A Minibinder Against the Helical Face of a Dabb Family Protein

The surface covered by this binder is a largely helical stretch of a Dabb family protein from a Clostridiales bacterium. It offers an exposed proline near its middle, a tyrosine toward one end, and several long polar or charged side chains, whose stems can support packing while their tips form hydrogen bonds or salt bridges. All structures and binding effects described here are computed, and none is measured.

The target sequence is: MVRHIVAWDFREEYSDDEQKMYGDKIKRELENLKNLIEGIVSIEVLTKAMFSSDADILLDCIFEDEEAYKVYQSHPEHQRVATYVVRPRTCNRKCFDYYMD

The starting binder, 83 residues long, is: QAEESLEESFEEVLEAIEEMGDEDIREYAREQLEKFRKALEAAQEEGDEAEFLQAMKEFWNALKKKLSPDQVFLIMTKFLKQA

Backbone model:
Amino acid sequence: MVRHIVAWDFREEYSDDEQKMYGDKIKRELENLKNLIEGIVSIEVLTKAMFSSDADILLDCIFEDEEAYKVYQSHPEHQRVATYVVRPRTCNRKCFDYYMD
Amino acid sequence: QAEESLEESFEEVLEAIEEMGDEDIREYAREQLEKFRKALEAAQEEGDEAEFLQAMKEFWNALKKKLSPDQVFLIMTKFLKQA
């Protein structure tokens, strides 16, 4: 299995209501990719960062194998979500990809 | 600025295509890239998410007909630099 973790900040200092709206959409759209793309073992997006968090949003995704990860990254539905849902609202992307036993 | 970033992605994809070892594959991939460029530019000009998704699906499916999964991955990830 492969684990894919991504952290972002919100692109701007949004109001509390805006952060909730944009965070909820980012969470919903990314997590729904499990229904659209084969080979996702689990996918979770965390948007309620504690005061001690260095990032605003975290994606935690596990794929069946490296091939499933490559399909996900290439997939048009993932490309759509990245382009229209995530990128307009986020910045400072950091990515952590690991093989799992 | 987004337009410059996208042009950079197209340039990187073209470079990746030119390193592929089979001329028939390179010619096919160049043709599909040009079709994709026209469709994607139209979609981005209008800000149409549905047109973007359709263009991506057509490109991805076309690439899979003749290119290996690793070649498809190499090409498609050039468009993810900001996500």

From the binder's third helix, E49 and F52 meet target R80 and Y84, while L53, M56, K57 and W60 surround target P76. The fourth helix runs past target K70, Q73 and S74, and the tail reaches toward target R87 and R93. A script chooses substitutions in the binder, and each mutant is built from and compared with the incumbent, the best design so far.

In the calculation, D48I + L80D + Q82S appears to compromise binding severely. Binder L80 originally lies against target Q73, H78 and Q79, and binder Q82 against target R87, while binder D48 only grazes target Y84. The mutant cannot be placed reliably on the target. Exchanging a packed leucine for a charge is plausibly costly, but the three effects cannot be separated.

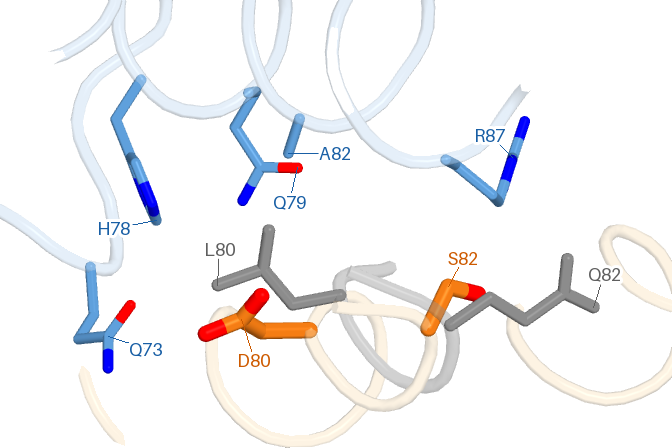
Q82S and L80D, laid onto the incumbent's pose near target Q73, H78, Q79 and R87, with old side chains gray, new ones orange and target residues blue. Dashes in these pictures mark polar contacts in a single prediction; the text goes by what most predictions agree on, which may be fewer bonds.

When A2L + T77S is introduced, the predicted complex is weaker. The new leucine gains a contact with target T83, whereas serine, one methyl group smaller than threonine, loses a faint contact with target Q73. An added contact does not guarantee a better design.

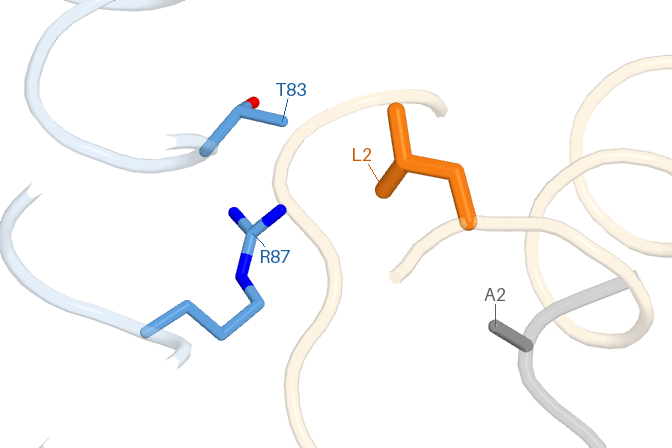
A2L beside target T83 and R87.

Against the incumbent, D48N + E49M + L80I is expected to bind far more weakly. No dependable pose emerges. Methionine cannot keep the salt bridge from binder E49 to target R80, and isoleucine branches closer to the backbone than the leucine that fitted against target H78 and Q79. Either change could contribute.

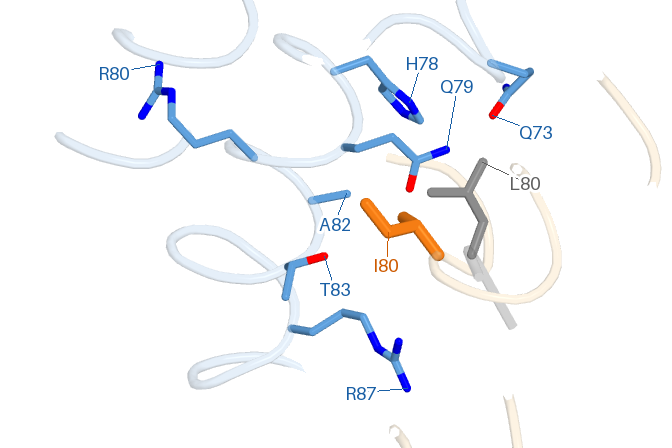
L80I among target Q73, H78, Q79 and their neighbors.

By computation, A2L + K57T appears to boost binding. Threonine keeps the lysine's contact with target P76, and binder L2 makes no lasting contact this time, so the contacts do not explain the gain. Both substitutions are carried forward in the new incumbent.

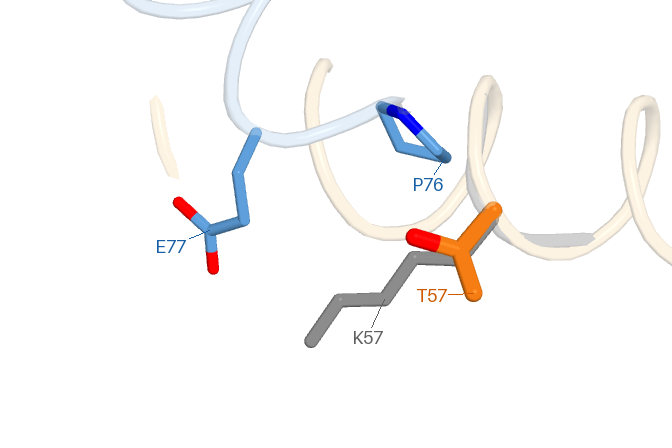
K57T next to target P76 and E77.

With W60Y + A83V, the modelled complex is about as tight as before. Tyrosine preserves the tryptophan's contact with target P76 and exchanges target H75 for S74. Valine reaches target A82 and R87, where the incumbent's alanine has no stable partner. The changes may be harmless or may cancel, and neither is kept.

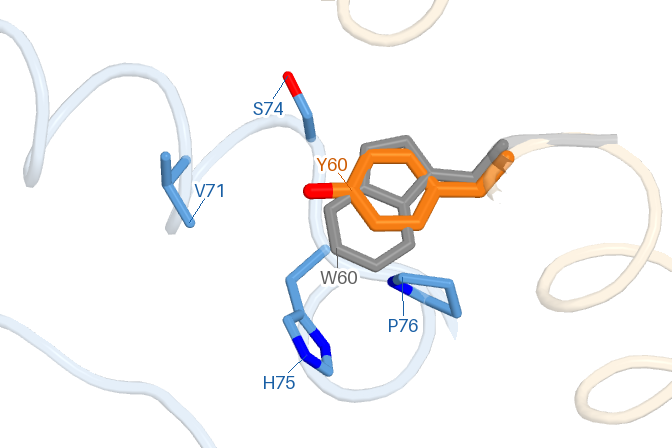
W60Y with target V71, S74, H75 and P76.

Compared with the incumbent, T57Q + L80Y + Q82E is predicted to bind much more weakly. The original residues rest on target P76, the target's Q73, H78 and Q79 cluster, and target R93, respectively. Tyrosine may be too bulky for that cluster, although the mutant yields no trustworthy structure in which to check.

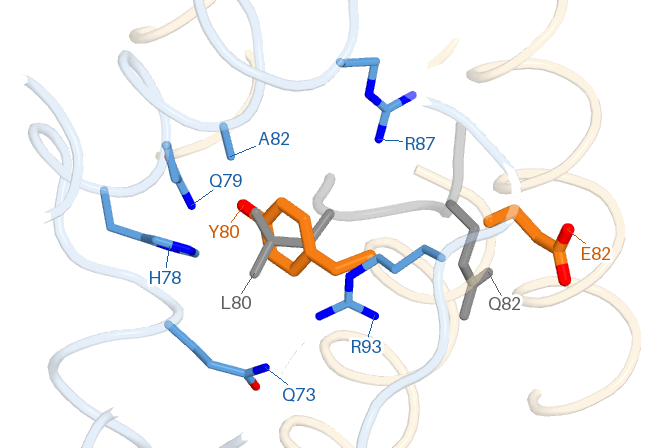
L80Y and Q82E near target Q73, H78, Q79, R87 and R93.

The model suggests that L53K + F79L + A83V greatly impairs binding. Lysine retains the leucine's neighbors and forms a salt bridge to target E77, but also brings its positive charge close to target R80. Binder position 79 loses its light contacts. Valine nestles against target W8, H78, A82 and V86, with a backbone hydrogen bond to target H4, and binder L2 reaches target T83, yet binder L80 leaves target Q73 and H78. Repulsion and a shifted tail may outweigh the additions.

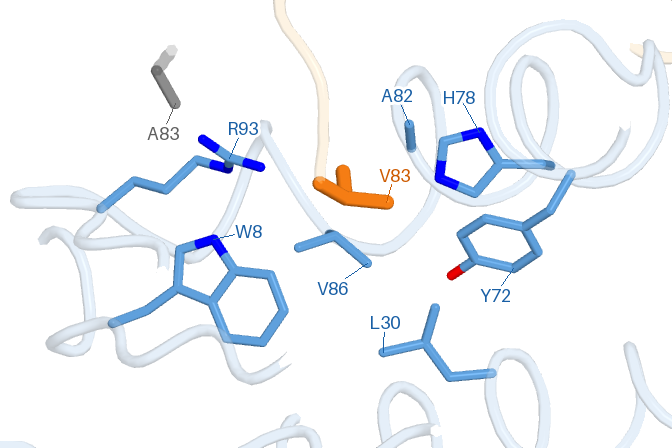
A83V near target W8, H78, A82 and V86, with the old binder laid onto the new pose.

When K35A + D70S is introduced, the computed complex is weaker. Binder position 35 has no regular target partner before or after. Binder D70, however, forms a salt bridge with target K70, which the neutral serine only brushes. Loss of that pair is the likelier cause.

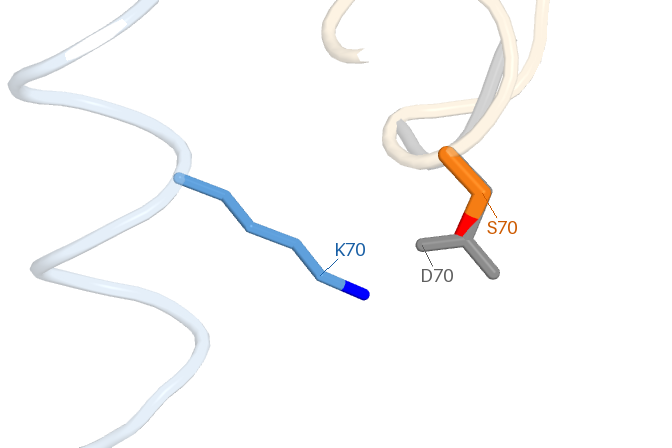
D70S opposite target K70.

Set against the incumbent, L53V + Q82R has lower predicted affinity. The shorter valine still meets target E77 and R80 but no longer reaches P76. Binder T57 also loses that proline, although binder W60 gains target V71. In the tail, arginine replaces packing against target R93 with a nearby like charge, so both fit and electrostatics may suffer.

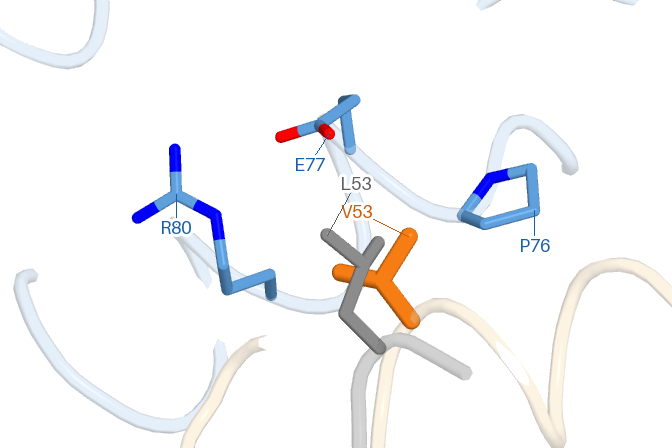
L53V facing target P76, E77 and R80.

In the prediction, F52W + W60N + P69N appears to damage binding heavily. Binder F52 normally sits among target Q79, R80, T83 and Y84, and binder W60 covers target H75 and P76, while binder P69 is peripheral. The mutant has no reliable pose. Enlarging one aromatic group may crowd its site, and removing the other probably sacrifices packing.

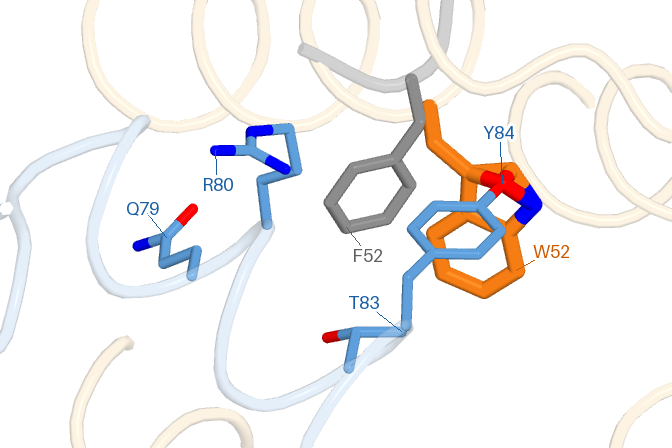
F52W amid target Q79, R80, T83 and Y84.

With E49L + F52V in place, the complex is expected to be far weaker. Both original residues engage target R80 and Y84, and the model cannot settle on an arrangement without them. Leucine has no charge to offer the arginine, and valine has much less surface than phenylalanine, so the same patch probably suffers twice.

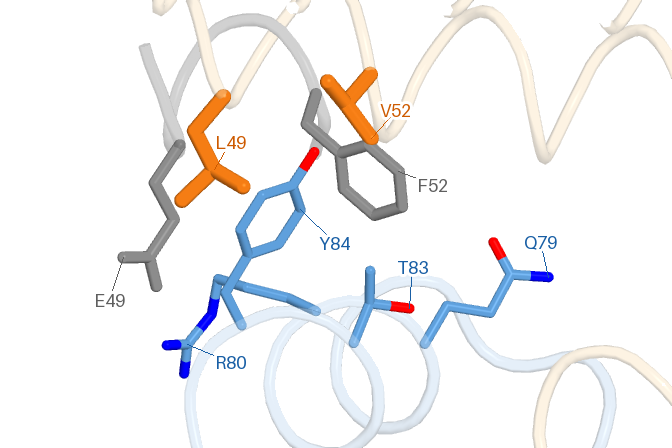
F52V and E49L beside target Q79, R80, T83 and Y84.

Relative to the incumbent, L53F + F79H + Q82R binds much more weakly in the model. Its contacts cannot be assigned with confidence. A rigid ring may fit poorly where leucine lies across target P76, E77 and R80, and arginine again risks repelling target R93. Binder F79 has only marginal contacts to lose.

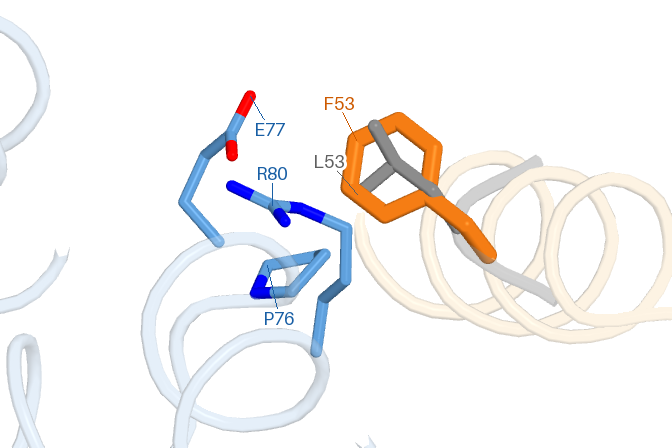
L53F with target P76, E77 and R80.

Computationally, D48V + T57M + M76P appears to compromise binding severely. Binder M76 ordinarily touches target S74 and makes a backbone hydrogen bond with target Q79. Proline lacks an amide hydrogen and could distort the fourth helix. With no credible pose, that remains an inference, and the changes near target Y84 and P76 may also matter.

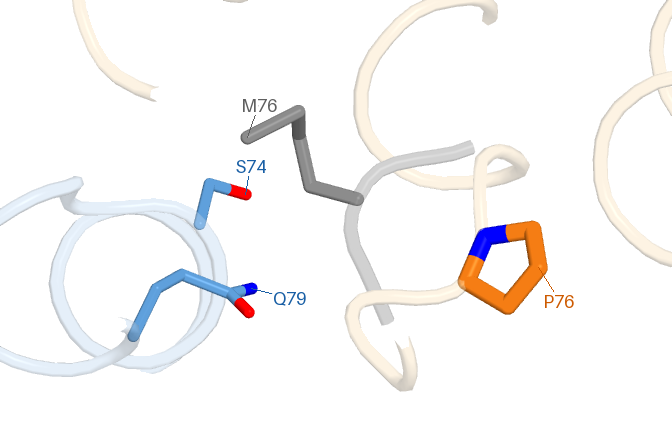
M76P near target S74 and Q79, with the mutant laid onto the incumbent's pose.

When P69V + F73Y + L80G is introduced, the predicted complex is tighter. Valine rests against target E67 and K70, where proline hardly reached E67. Tyrosine keeps the phenylalanine's contacts with target K70 and Q73 and adds target Y69. Glycine gives up the leucine's packing but makes a backbone hydrogen bond to target Q79, while binder A83 gains target W8 and a backbone hydrogen bond to target H78. Glycine may let the tail bend in a way that leucine, aspartate, isoleucine and tyrosine do not, though no mutant isolates its effect. All three substitutions pass into the new incumbent.

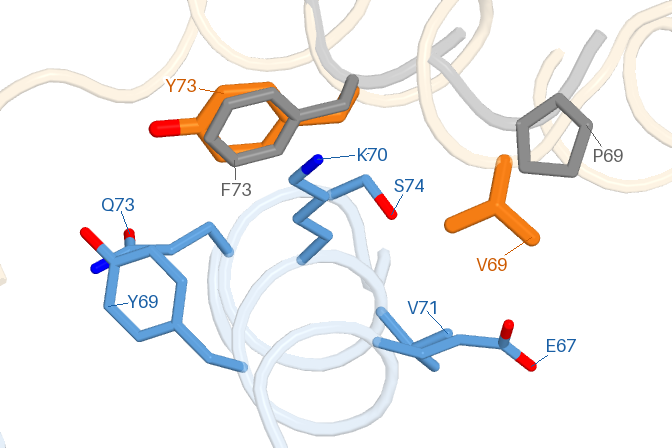
F73Y and P69V along target E67, Y69, K70 and Q73.

Against this incumbent, S5E + M56N is expected to bind far more weakly. Binder S5 has no consistent target contact, whereas binder M56 spans target P76 and Q79. The mutant's placement is uncertain, but a short polar asparagine is probably a poor replacement for flexible, nonpolar methionine in the middle of the interface.

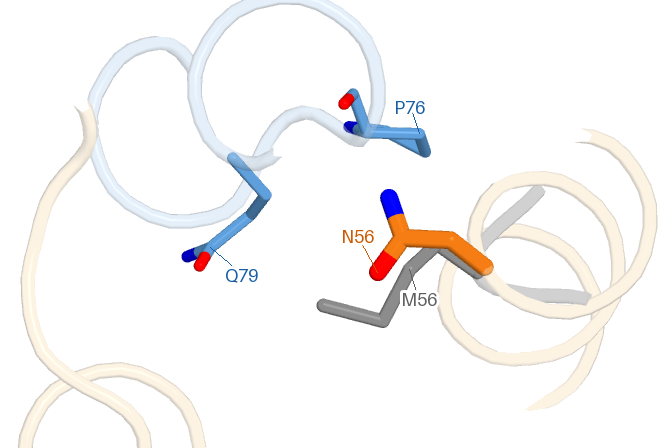
M56N near target P76 and Q79, with the mutant superimposed on the incumbent's pose.

By calculation, E49N + L53I + M76L appears to reduce binding sharply. Asparagine retains target Y84 but loses the R80 salt bridge. Isoleucine meets target R80 and Y84, abandoning P76 and E77, and leucine keeps target S74 without the hydrogen bond to Q79. Binder F52 also loses target R80 and T83, and binder M56 loses target Q79. Seemingly mild substitutions can together disturb their unchanged neighbors.

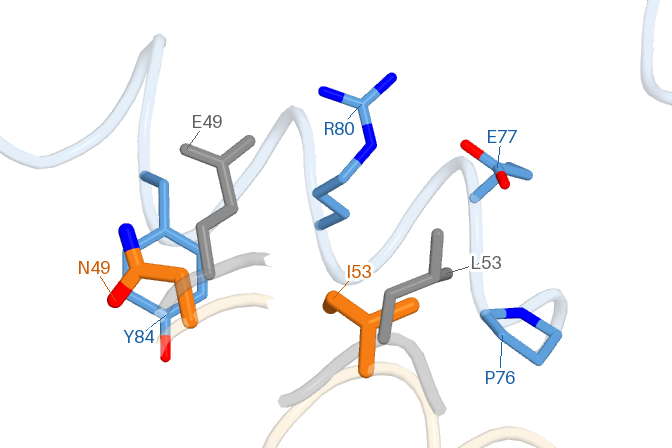
L53I and E49N facing target P76, E77, R80 and Y84.

Once M56N + D70S + L74Q is introduced, the modelled complex is much weaker. No convincing pose is found. Binder L74 has no persistent target contact, but the other substitutions remove the methionine beside target P76 and the charge paired with target K70. Each has appeared in another unfavorable mutant, which adds to the suspicion without proving either responsible.

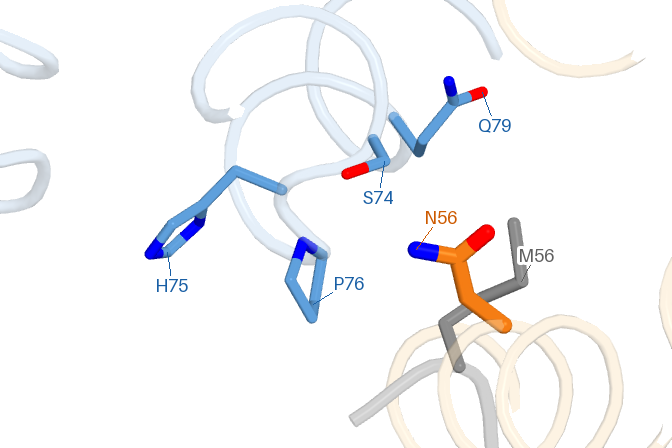
M56N with target S74, H75, P76 and Q79.

Compared with the incumbent, W60Y + M76Y + Q82D is predicted to bind more weakly. Binder Y60 loses target H75, and binder Y76 contacts target Q79 without the former backbone hydrogen bond. Aspartate keeps a backbone hydrogen bond to target W8 and adds a salt bridge to target R87, which is evidently not enough to favor the combination.

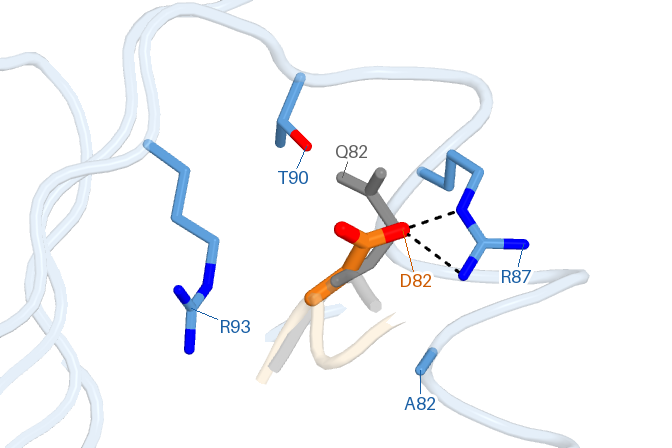
Q82D near target A82, R87, T90 and R93.

In the model, S5E + G21E appears to be neutral. Binder E5 only skims target R87, and binder position 21 remains without a stable target contact, consistent with changes outside the main interface. The incumbent stays.

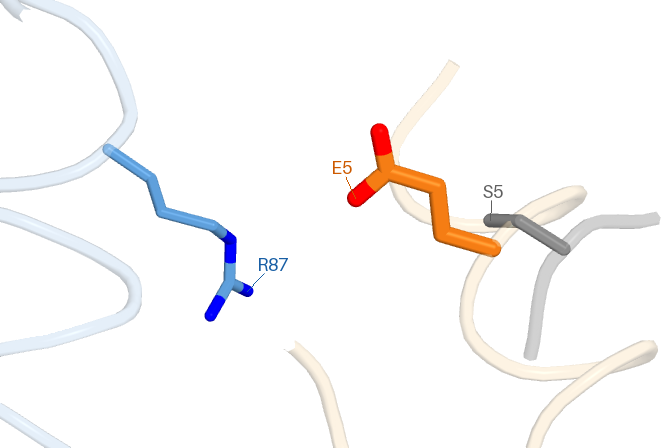
S5E and target R87.

The best design overall therefore carries A2L + K57T + P69V + F73Y + L80G. Its interface is confidently modelled, and its predicted binding is far better than that of the starting design.

Its sequence is: QLEESLEESFEEVLEAIEEMGDEDIREYAREQLEKFRKALEAAQEEGDEAEFLQAMTEFWNALKKKLSVDQVYLIMTKFGKQA

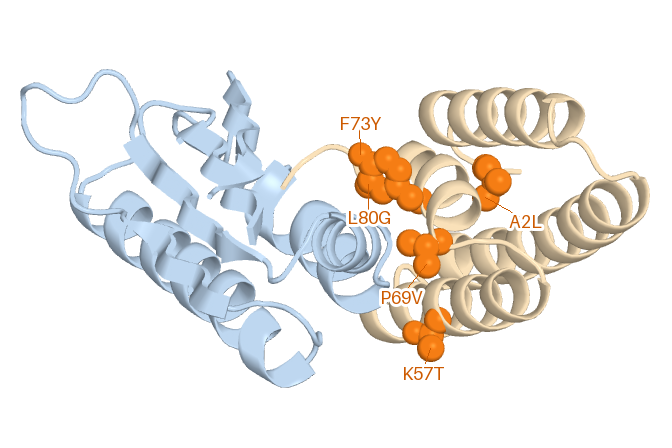
The whole final complex, with the target pale blue, the binder pale orange and the side chains that differ from the start as orange spheres.

The predictions favor a binder that covers the target from P76 to Y84 with well-fitted nonpolar side chains: phenylalanine at binder position 52, leucine at 53, methionine at 56 and an aromatic ring at 60, with threonine accommodated at 57. Acidic residues flank this core, binder E49 pairing with target R80 and binder D70 with target K70. Along the fourth helix and tail, the favored combination is V69, Y73 and G80, with M76 retained, giving packing from target E67 to S74 and backbone hydrogen bonds to target Q79. Binder Q82 and A83 then reach target W8.

Because the substitutions come in groups, the cautions are inferences. The predictions disfavor removing either flanking acid, reshaping binder positions 52 and 53, placing short polar residues at 56 or 60, or putting proline at 76. They also argue against positive charge beside target R80 or R93, and for a tail flexible enough to lay its backbone against the target.